Engineer: What is the target, and where is the site?

Analyst: It is an SLH domain-containing protein from a Clostridiaceae bacterium, possibly just one domain of it. The site is mostly helical and draws on both ends of the sequence.

Engineer: The target sequence is: MLVTILYRLKDEPAVTAANPFTDVSSGSYCEKASAWAAANGIVGGYGDGRFGPNDALTREQLAAILYRYAQYKGYDLSASADLSSYSDQAGISAFARTAMAWANAEGLITGTSGSLLSPKGTATRAQTAMILMRFCQKV

The starting design, a 77-residue minibinder, is: SAERRRLEAEFKRRFSEIVKEFPKSLQDTLKSFETLLVKIAASSQKILDRILDGLRKAAGKVRTEEELAAAIFNILA

Structure prediction before any mutation:
Amino acid sequence: MLVTILYRLKDEPAVTAANPFTDVSSGSYCEKASAWAAANGIVGGYGDGRFGPNDALTREQLAAILYRYAQYKGYDLSASADLSSYSDQAGISAFARTAMAWANAEGLITGTSGSLLSPKGTATRAQTAMILMRFCQKV
Amino acid sequence: SAERRRLEAEFKRRFSEIVKEFPKSLQDTLKSFETLLVKIAASSQKILDRILDGLRKAAGKVRTEEELAAAIFNILA
Repeated sequence: MLVTILYRLKDEPAVTAANPFTDVSSGSYCEKASAWAAANGIVGGYGDGRFGPNDALTREQLAAILYRYAQYKGYDLSASADLSSYSDQAGISAFARTAMAWANAEGLITGTSGSLLSPKGTATRAQTAMILMRFCQKV
Repeated sequence: SAERRRLEAEFKRRFSEIVKEFPKSLQDTLKSFETLLVKIAASSQKILDRILDGLRKAAGKVRTEEELAAAIFNILA
């Protein structure tokens, strides 16, 4: 799960905030990571009190989480690409537009095939690992 | 911190030996993950040992870059 990896990447900072999510059990492996991510604005969950610890992420959700983690770290977020060459760019959710443009400009999230970004497509485990690898090389 | 630096150095040494256990076609791709892996491994000795153990087990199983990247995700998650 992505937020667990980011939590470890940040050296597992101490978490004092209560976990705000109804579907994250006390003692679960993601309890500290999700509480940390929520407290620092990295994730907001589904808006109904759920985190979805076992849910697959879409590619635009992955971009948004990485953007917010970079913001939390104080990294330079000024890069932005013109996405108009991607035929499906209008399908990017409002919450993810800035993050997708940034992630594309940084080479973190590139097209899938046929001039597509696939913002609603599932980010596979392999894709997520490759994106994290590229992210860590830049920072 | 001194402990973090010690874990980074230990990971880099042991990682370089484990890379040699992978098919030659995957070694450059695996090396590209070193920055991500070392940063996470430096969190604790327990995490470091788990990552290296997981990588050694993956060396006998993975054949493609996609399989390698997925195995790394599973090790880190």

How do we judge changes?

Analyst: Each round is compared with the best design so far, the template. All structures and outcomes are computed, so every statement about binding is a prediction rather than a measurement.

Engineer: What does Arg4Lys/Ser32Gly/Ala69His do to the binder?

Analyst: It is predicted to destabilize the complex greatly, and no reliable pose emerges. In the template, Arg4 forms a salt bridge with target Asp11, Ser32 meets target Met133 and Gln137, and Ala69 sits against target Ala126 and Met130. Glycine may loosen helix 2 and histidine may crowd helix 4, but their effects can't be separated.

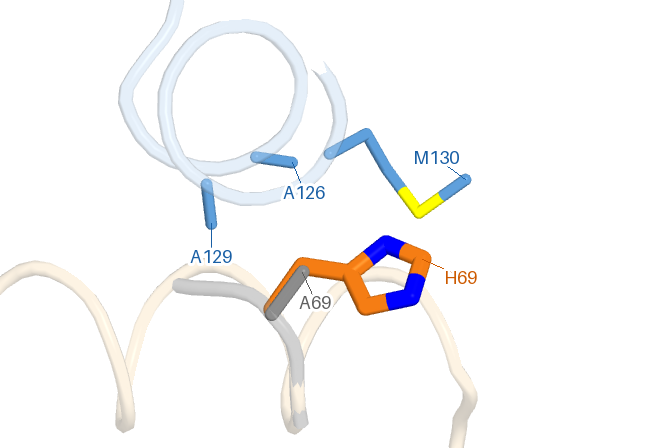
Ala69His beside target Ala126, Ala129 and Met130, with the old side chain gray, the new one orange and target residues blue. The close-ups each come from a single predicted structure, whose polar contacts are dashed; some don't hold up in repeat predictions, and the text doesn't count them.

Engineer: And Ala42Val/Phe73Lys?

Analyst: That is expected to hurt badly, leaving the binder's placement uncertain. Ala42 has no lasting target contact, whereas Phe73, on helix 4, nestles among target Met1, Ile5, Arg125 and Thr128. Replacing that ring with a positive charge near an arginine is the likelier problem.

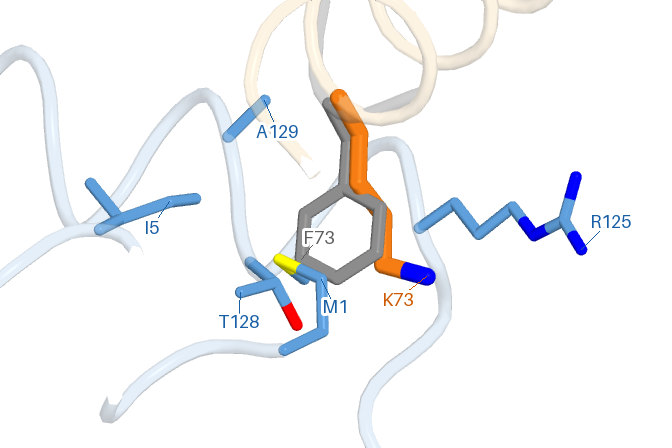
Phe73Lys with target Met1, Ile5, Arg125 and Thr128.

Engineer: How does Asn74Glu/Leu76Glu fare?

Analyst: It is predicted to be very harmful, with no dependable pose. The template's Asn74 hydrogen-bonds to target Arg125, while Leu76 rests on target Ile5 and bonds through its backbone to target Arg8. Glutamate could pair with arginine in principle, but at position 76 it probably spoils a hydrophobic contact.

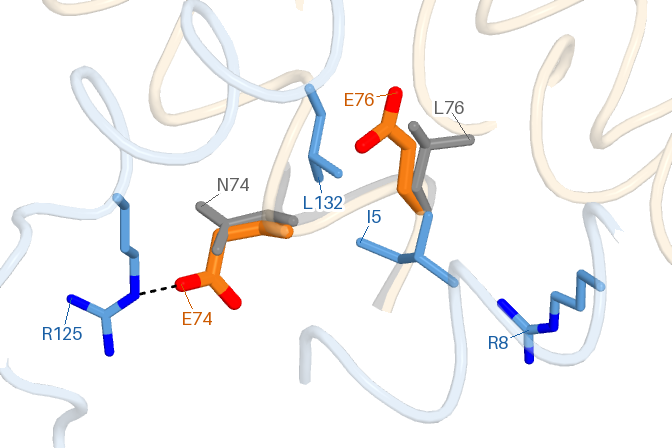
Asn74Glu and Leu76Glu near target Ile5, Arg8 and Arg125.

Engineer: What about Glu66Asp/Phe73Trp?

Analyst: The pair is predicted to destabilize the complex severely. Either acid at 66 only grazes target Ala126. Trp73 keeps the old ring's partners and adds target Leu132, while binder Leu36 gains target Leu9 and Ala77 gains target Met1. However, Ser43 loses its hydrogen bonds to target Arg8 and Asp11, and Ala77 loses its bond to that arginine. The larger ring may shift the binder enough to break them.

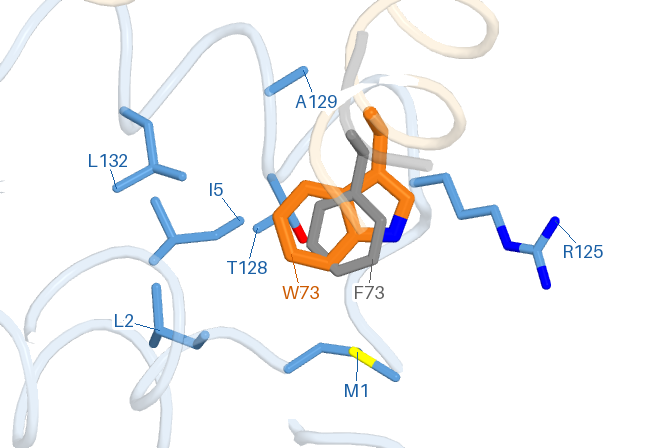
Phe73Trp among target Met1, Ile5, Arg125, Thr128 and Leu132.

Engineer: Where does Phe73Asn/Ala77Lys lead?

Analyst: It is expected to hurt a great deal, and the modelled arrangement is unreliable. Asparagine is small and polar, so it probably can't replace the ring's packing. Ala77, the binder's last residue, bonds to target Arg8 through its backbone in the template, and lysine there could add repulsion.

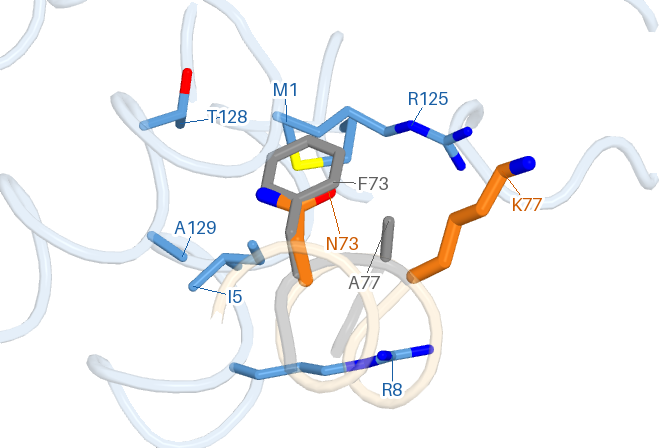
Phe73Asn and Ala77Lys near target Met1, Ile5, Arg8 and Arg125.

Engineer: And Ala42Tyr/Glu66Lys?

Analyst: This is predicted to be harmless, though no improvement, so the template stays. Tyr42, like alanine, finds no steady partner, and Lys66 brushes target Ala126 as glutamate does. Binder Ser43 loses its bond to the backbone of target Arg8 without evident cost. Both changed positions seem peripheral enough to accept very different side chains.

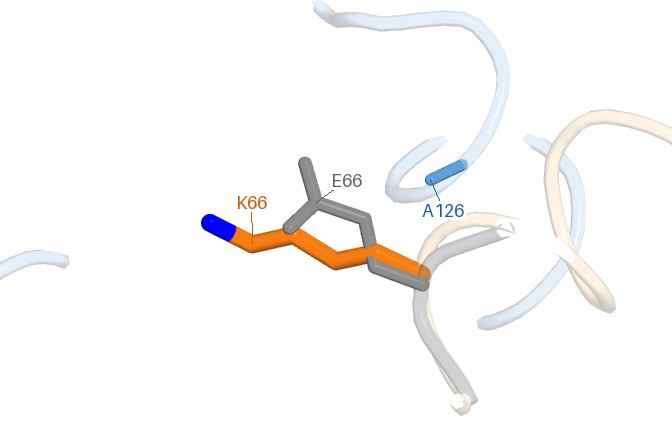
Glu66Lys beside target Ala126.

Engineer: What happens with Arg4Trp/Lys39Val/Phe73Ser?

Analyst: The set is predicted to be highly harmful, and the binder finds no convincing position. Tryptophan can't make Arg4's salt bridge to target Asp11, valine has less reach than Lys39 toward target Leu9, and serine removes the ring at 73. Any of these could contribute.

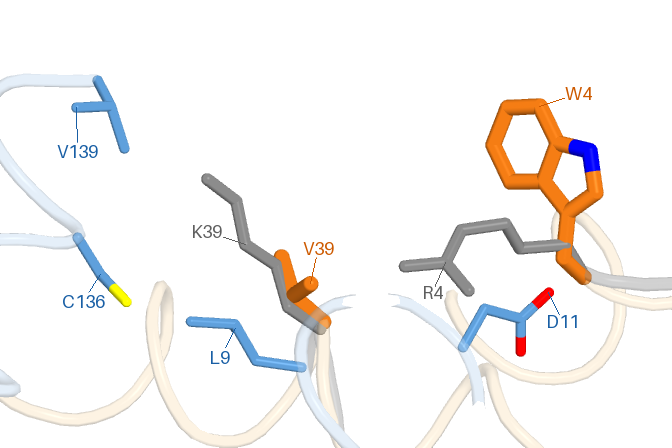
Arg4Trp and Lys39Val, laid onto the earlier design's pose, near target Leu9, Asp11, Cys136 and Val139.

Engineer: How about Ile40Phe/Phe73Tyr/Leu76Ala?

Analyst: Together they are predicted to destabilize the complex sharply, without a trustworthy pose. The template's Ile40 lies against target Arg8 and Leu9, where phenylalanine may be too bulky. Ala76 shortens the side chain covering target Ile5, and Tyr73 adds a hydroxyl to the ring. This round can't judge any one of them alone.

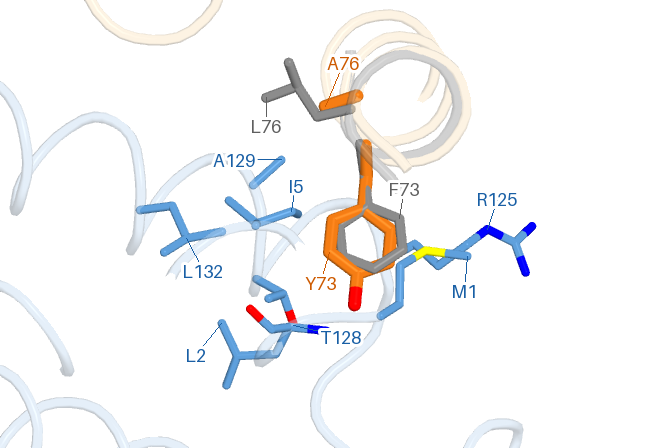
Phe73Tyr and Leu76Ala with target Met1, Ile5, Arg125 and Leu132.

Engineer: What comes of Arg4Met/Leu36Ala/Ile40Lys?

Analyst: It is expected to hurt severely, and how the chains meet becomes unclear. In the template, Leu36 on helix 2 presses against target Leu132 and Cys136, and alanine probably leaves a gap there. Lys40 would put a positive charge by target Arg8 and Leu9, while Met4 gives up the salt bridge.

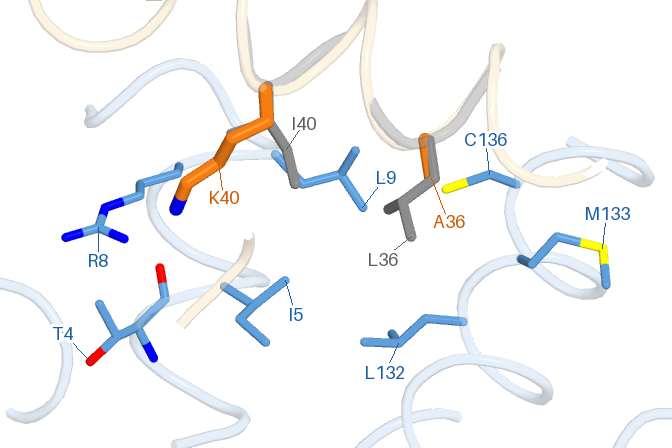
Leu36Ala and Ile40Lys, laid onto the earlier design's pose, near target Arg8, Leu9, Leu132 and Cys136.

Engineer: And Lys39Gln/Ala70Trp?

Analyst: That pair is predicted to be very harmful. Gln39 keeps lysine's contact with target Leu9, while position 70 trades target Ala126 for target Arg125. Tryptophan may be too large for this spot, or the charge at 39 may matter, but the contacts don't explain so large a drop.

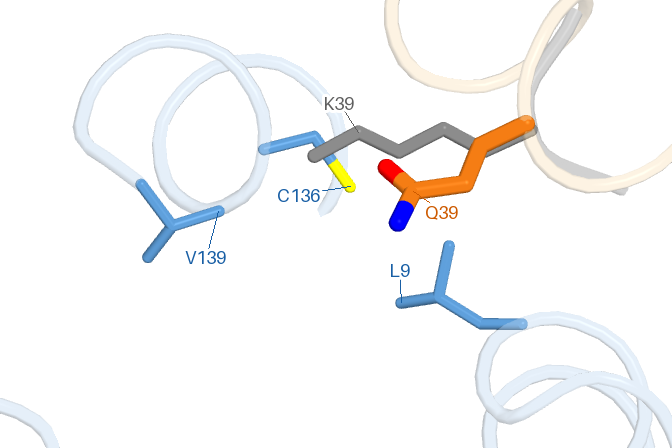
Lys39Gln near target Leu9, Cys136 and Val139.

Engineer: What does Arg4Met/Ala42Leu/Phe73Ile give?

Analyst: It is predicted to destabilize the complex greatly. Met4 loses the link to target Asp11, and Leu42 stays clear of the target. Ile73 retains phenylalanine's partners and adds target Ala129, but binder Ala70 comes away from target Ala126. A branched side chain may fit less well than a flat ring, though the lost salt bridge could also count.

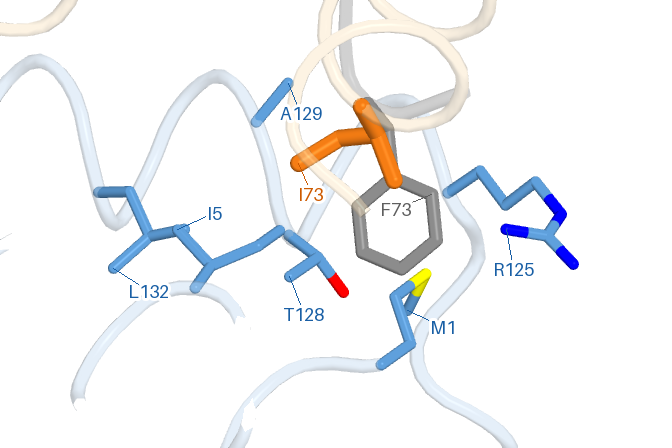
Phe73Ile among target Met1, Ile5, Arg125, Thr128 and Ala129.

Engineer: What about Leu36Met/Phe73His/Leu76Arg?

Analyst: Expect it to hurt badly, with no credible pose in the prediction. Met36 is a mild substitute against target Leu132, but His73 makes the ring smaller and more polar, and Arg76 brings charge to target Ile5, close to target Arg8. The helix 4 changes look the more suspect.

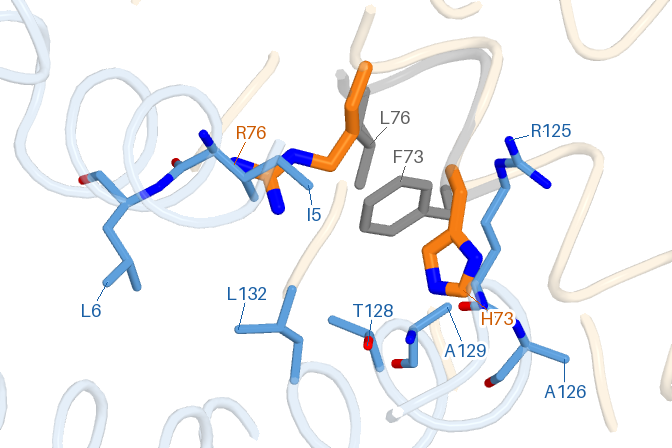
Phe73His and Leu76Arg, laid onto the earlier design's pose, near target Ile5, Arg125, Thr128 and Leu132.

Engineer: How does Leu36Ala/Ser43Ala do?

Analyst: It is predicted to be extremely harmful, and the docking is left in doubt. Ala36 has little to offer target Leu132 and Cys136, and Ala43 lacks the hydroxyl for serine's bonds to target Arg8 and Asp11. Helix 2 plausibly loses both hydrophobic and polar support.

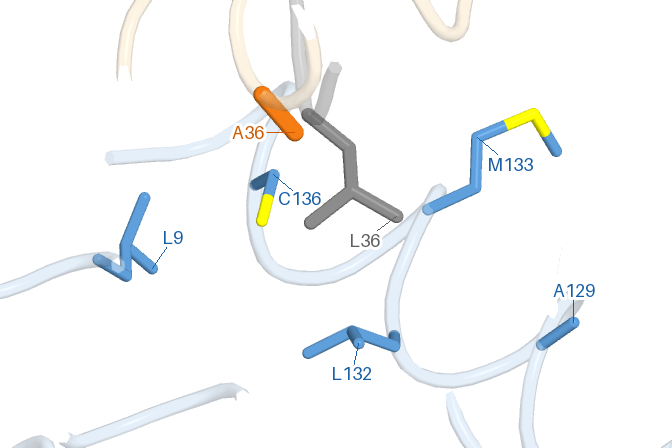
Leu36Ala facing target Leu9, Leu132, Met133 and Cys136.

Engineer: And Arg4Asn/Phe33Met/Ala70Ser?

Analyst: These are predicted to destabilize the complex heavily, giving no firm pose. The template's Phe33 covers target Ala129, Met130 and Met133, a nonpolar patch that flexible methionine may fill less well. Asn4 also drops the charge facing target Asp11, and Ser70 adds polarity by target Ala126, so the cause is unresolved.

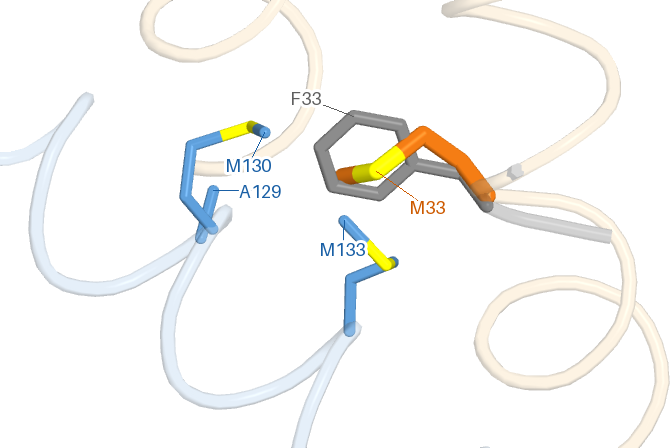
Phe33Met against target Ala129, Met130 and Met133.

Engineer: What follows from Leu36Glu/Lys39Phe?

Analyst: The combination is expected to hurt greatly, and no placement is convincing. Glu36 would bury a charge against target Leu132 and Cys136, which is usually costly. Phe39 replaces the flexible lysine on target Leu9 with a stiff ring, which may contribute.

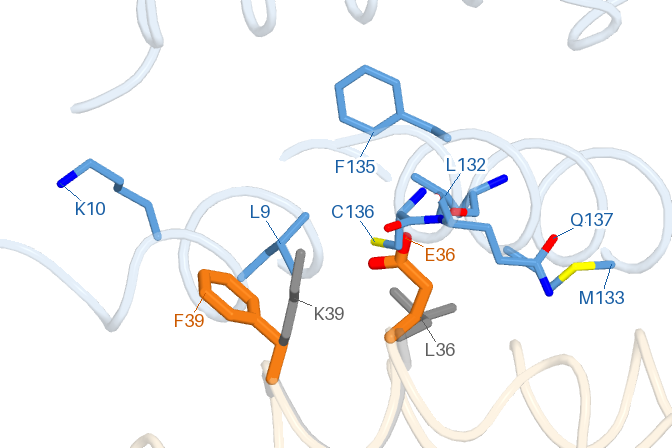
Leu36Glu and Lys39Phe, laid onto the earlier design's pose, near target Leu9, Leu132 and Cys136.

Engineer: How about Thr35Arg/Phe73Tyr?

Analyst: This is predicted to stabilize the complex, and it becomes the template. Thr35 simply leans on target Cys136, whereas Arg35 also hydrogen-bonds to the backbone of target Cys136 and Val139. Tyr73 keeps the ring against target Ile5, Arg125 and Thr128 and bonds to the backbone of target Met1, although binder Ala77 loses its bond to target Arg8. Both changes seem to add polar contacts while preserving most packing, so neither gets sole credit. Tyrosine's earlier poor showing may owe more to its companions, Ile40Phe and Leu76Ala.

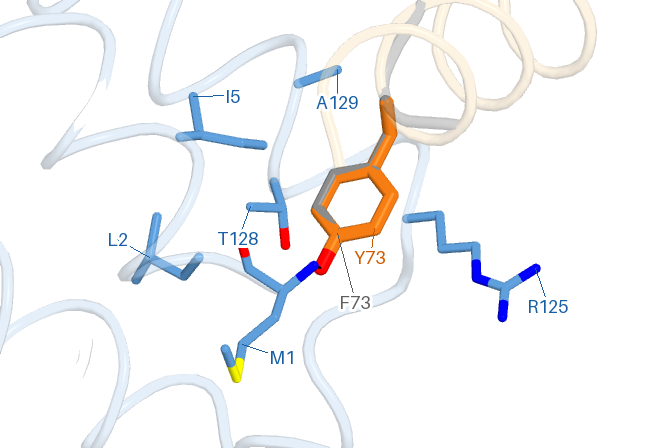
Phe73Tyr with target Met1, Leu2, Ile5, Arg125 and Thr128.

Engineer: On that template, what does Phe33Leu/Leu76Lys do?

Analyst: It is predicted to be very harmful, with the pose no longer reliable. Leucine offers less surface than Phe33 to target Ala129, Met130 and Met133, and Lys76 puts a charge where leucine covers target Ile5. Either could weaken the hydrophobic center of the interface.

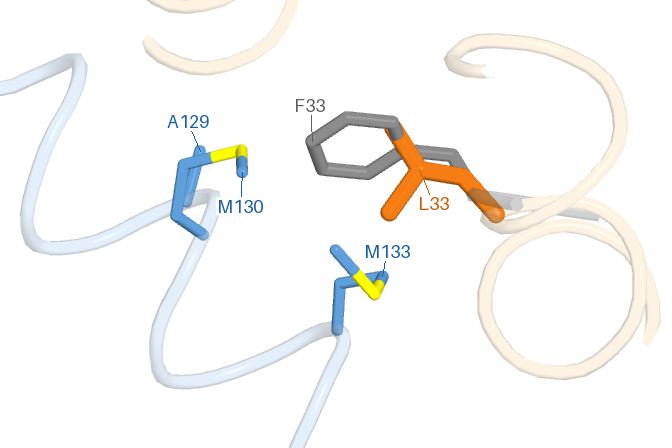
Phe33Leu, laid onto the earlier design's pose, beside target Ala129, Met130 and Met133.

Engineer: And Phe33Trp/Leu36Lys?

Analyst: That is predicted to destabilize the complex severely, leaving the binder without a settled position. Tryptophan may overfill Phe33's place by target Met130 and Met133, and Lys36 brings charge to the nonpolar contact with target Leu132 and Cys136.

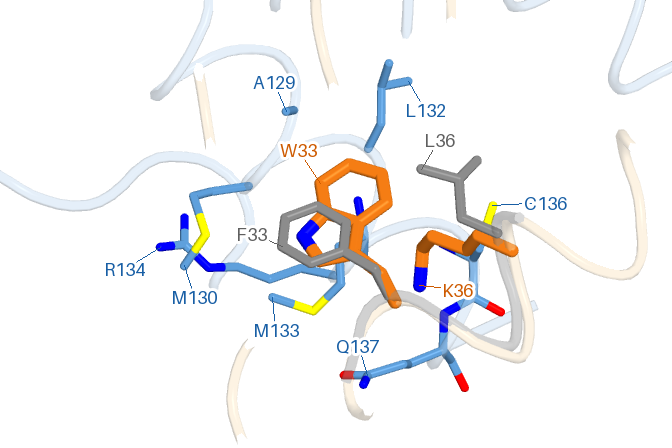
Phe33Trp and Leu36Lys, laid onto the earlier design's pose, near target Met130, Leu132, Met133 and Cys136.

Engineer: What about Lys39Arg/Ile47Met/Ala70Glu?

Analyst: It is expected to help, and all three changes are carried forward. Arg39 keeps target Leu9 and also reaches target Val139, lying against it and bonding to its backbone. Ile47, on helix 3, only skims target Glu12, whereas Met47 rests on target Arg8. Glu70 gives up close packing on target Ala126 and lightly touches it and target Arg125, whose charge may suit it. Binder Tyr73 gains packing on target Met1 and a bond to the backbone of target Leu2, and Ala77 gains target Ile5. Longer reach at the edges may explain the gain, but no change is isolated.

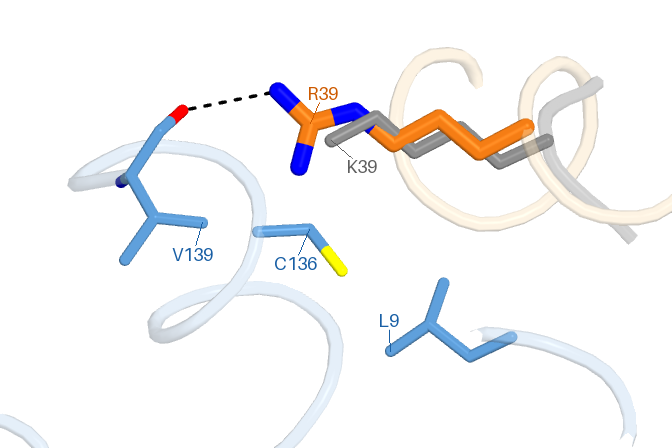
Lys39Arg with target Leu9, Cys136 and Val139.

Engineer: Which design is best overall?

Analyst: The one carrying Thr35Arg/Lys39Arg/Ile47Met/Ala70Glu/Phe73Tyr. It is predicted to be far better than the start, with a confidently modelled interface. Its sequence is: SAERRRLEAEFKRRFSEIVKEFPKSLQDTLKSFERLLVRIAASSQKMLDRILDGLRKAAGKVRTEEELAEAIYNILA

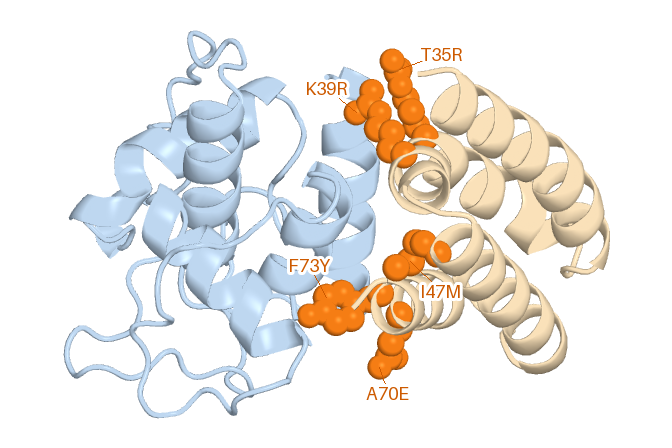
The whole final complex, with the target pale blue, the binder pale orange and side chains that differ from the start as orange spheres.

Engineer: So what does this target want from a binder?

Analyst: The predictions favor a hydrophobic center on helices 2 and 4. Phe33 covers target Ala129, Met130 and Met133, Leu36 meets target Leu132 and Cys136, Ile40 meets target Arg8 and Leu9, and Leu76 covers target Ile5. Small Ala69 fits against target Ala126 and Met130. Position 73 favors a six-membered aromatic ring, with tyrosine also bonding to the backbone of target Met1 and Leu2.

Around that center, they favor long side chains: Arg39 reaching target Val139, Met47 on target Arg8, and Arg35, which in the final model lies against target Gln137 without its earlier hydrogen bonds. Ser32 and Asn74 keep polar links to target Gln137 and Arg125, and Ser43 stays against target Asp11. Positions 42 and 66 appear tolerant.

The predictions disfavor charge at 36, 40, 73 or 76, shrinking the central side chains, and tryptophan at 33, 70 or 73. Since every round combines changes, these are patterns across variants, and no single change is tested alone.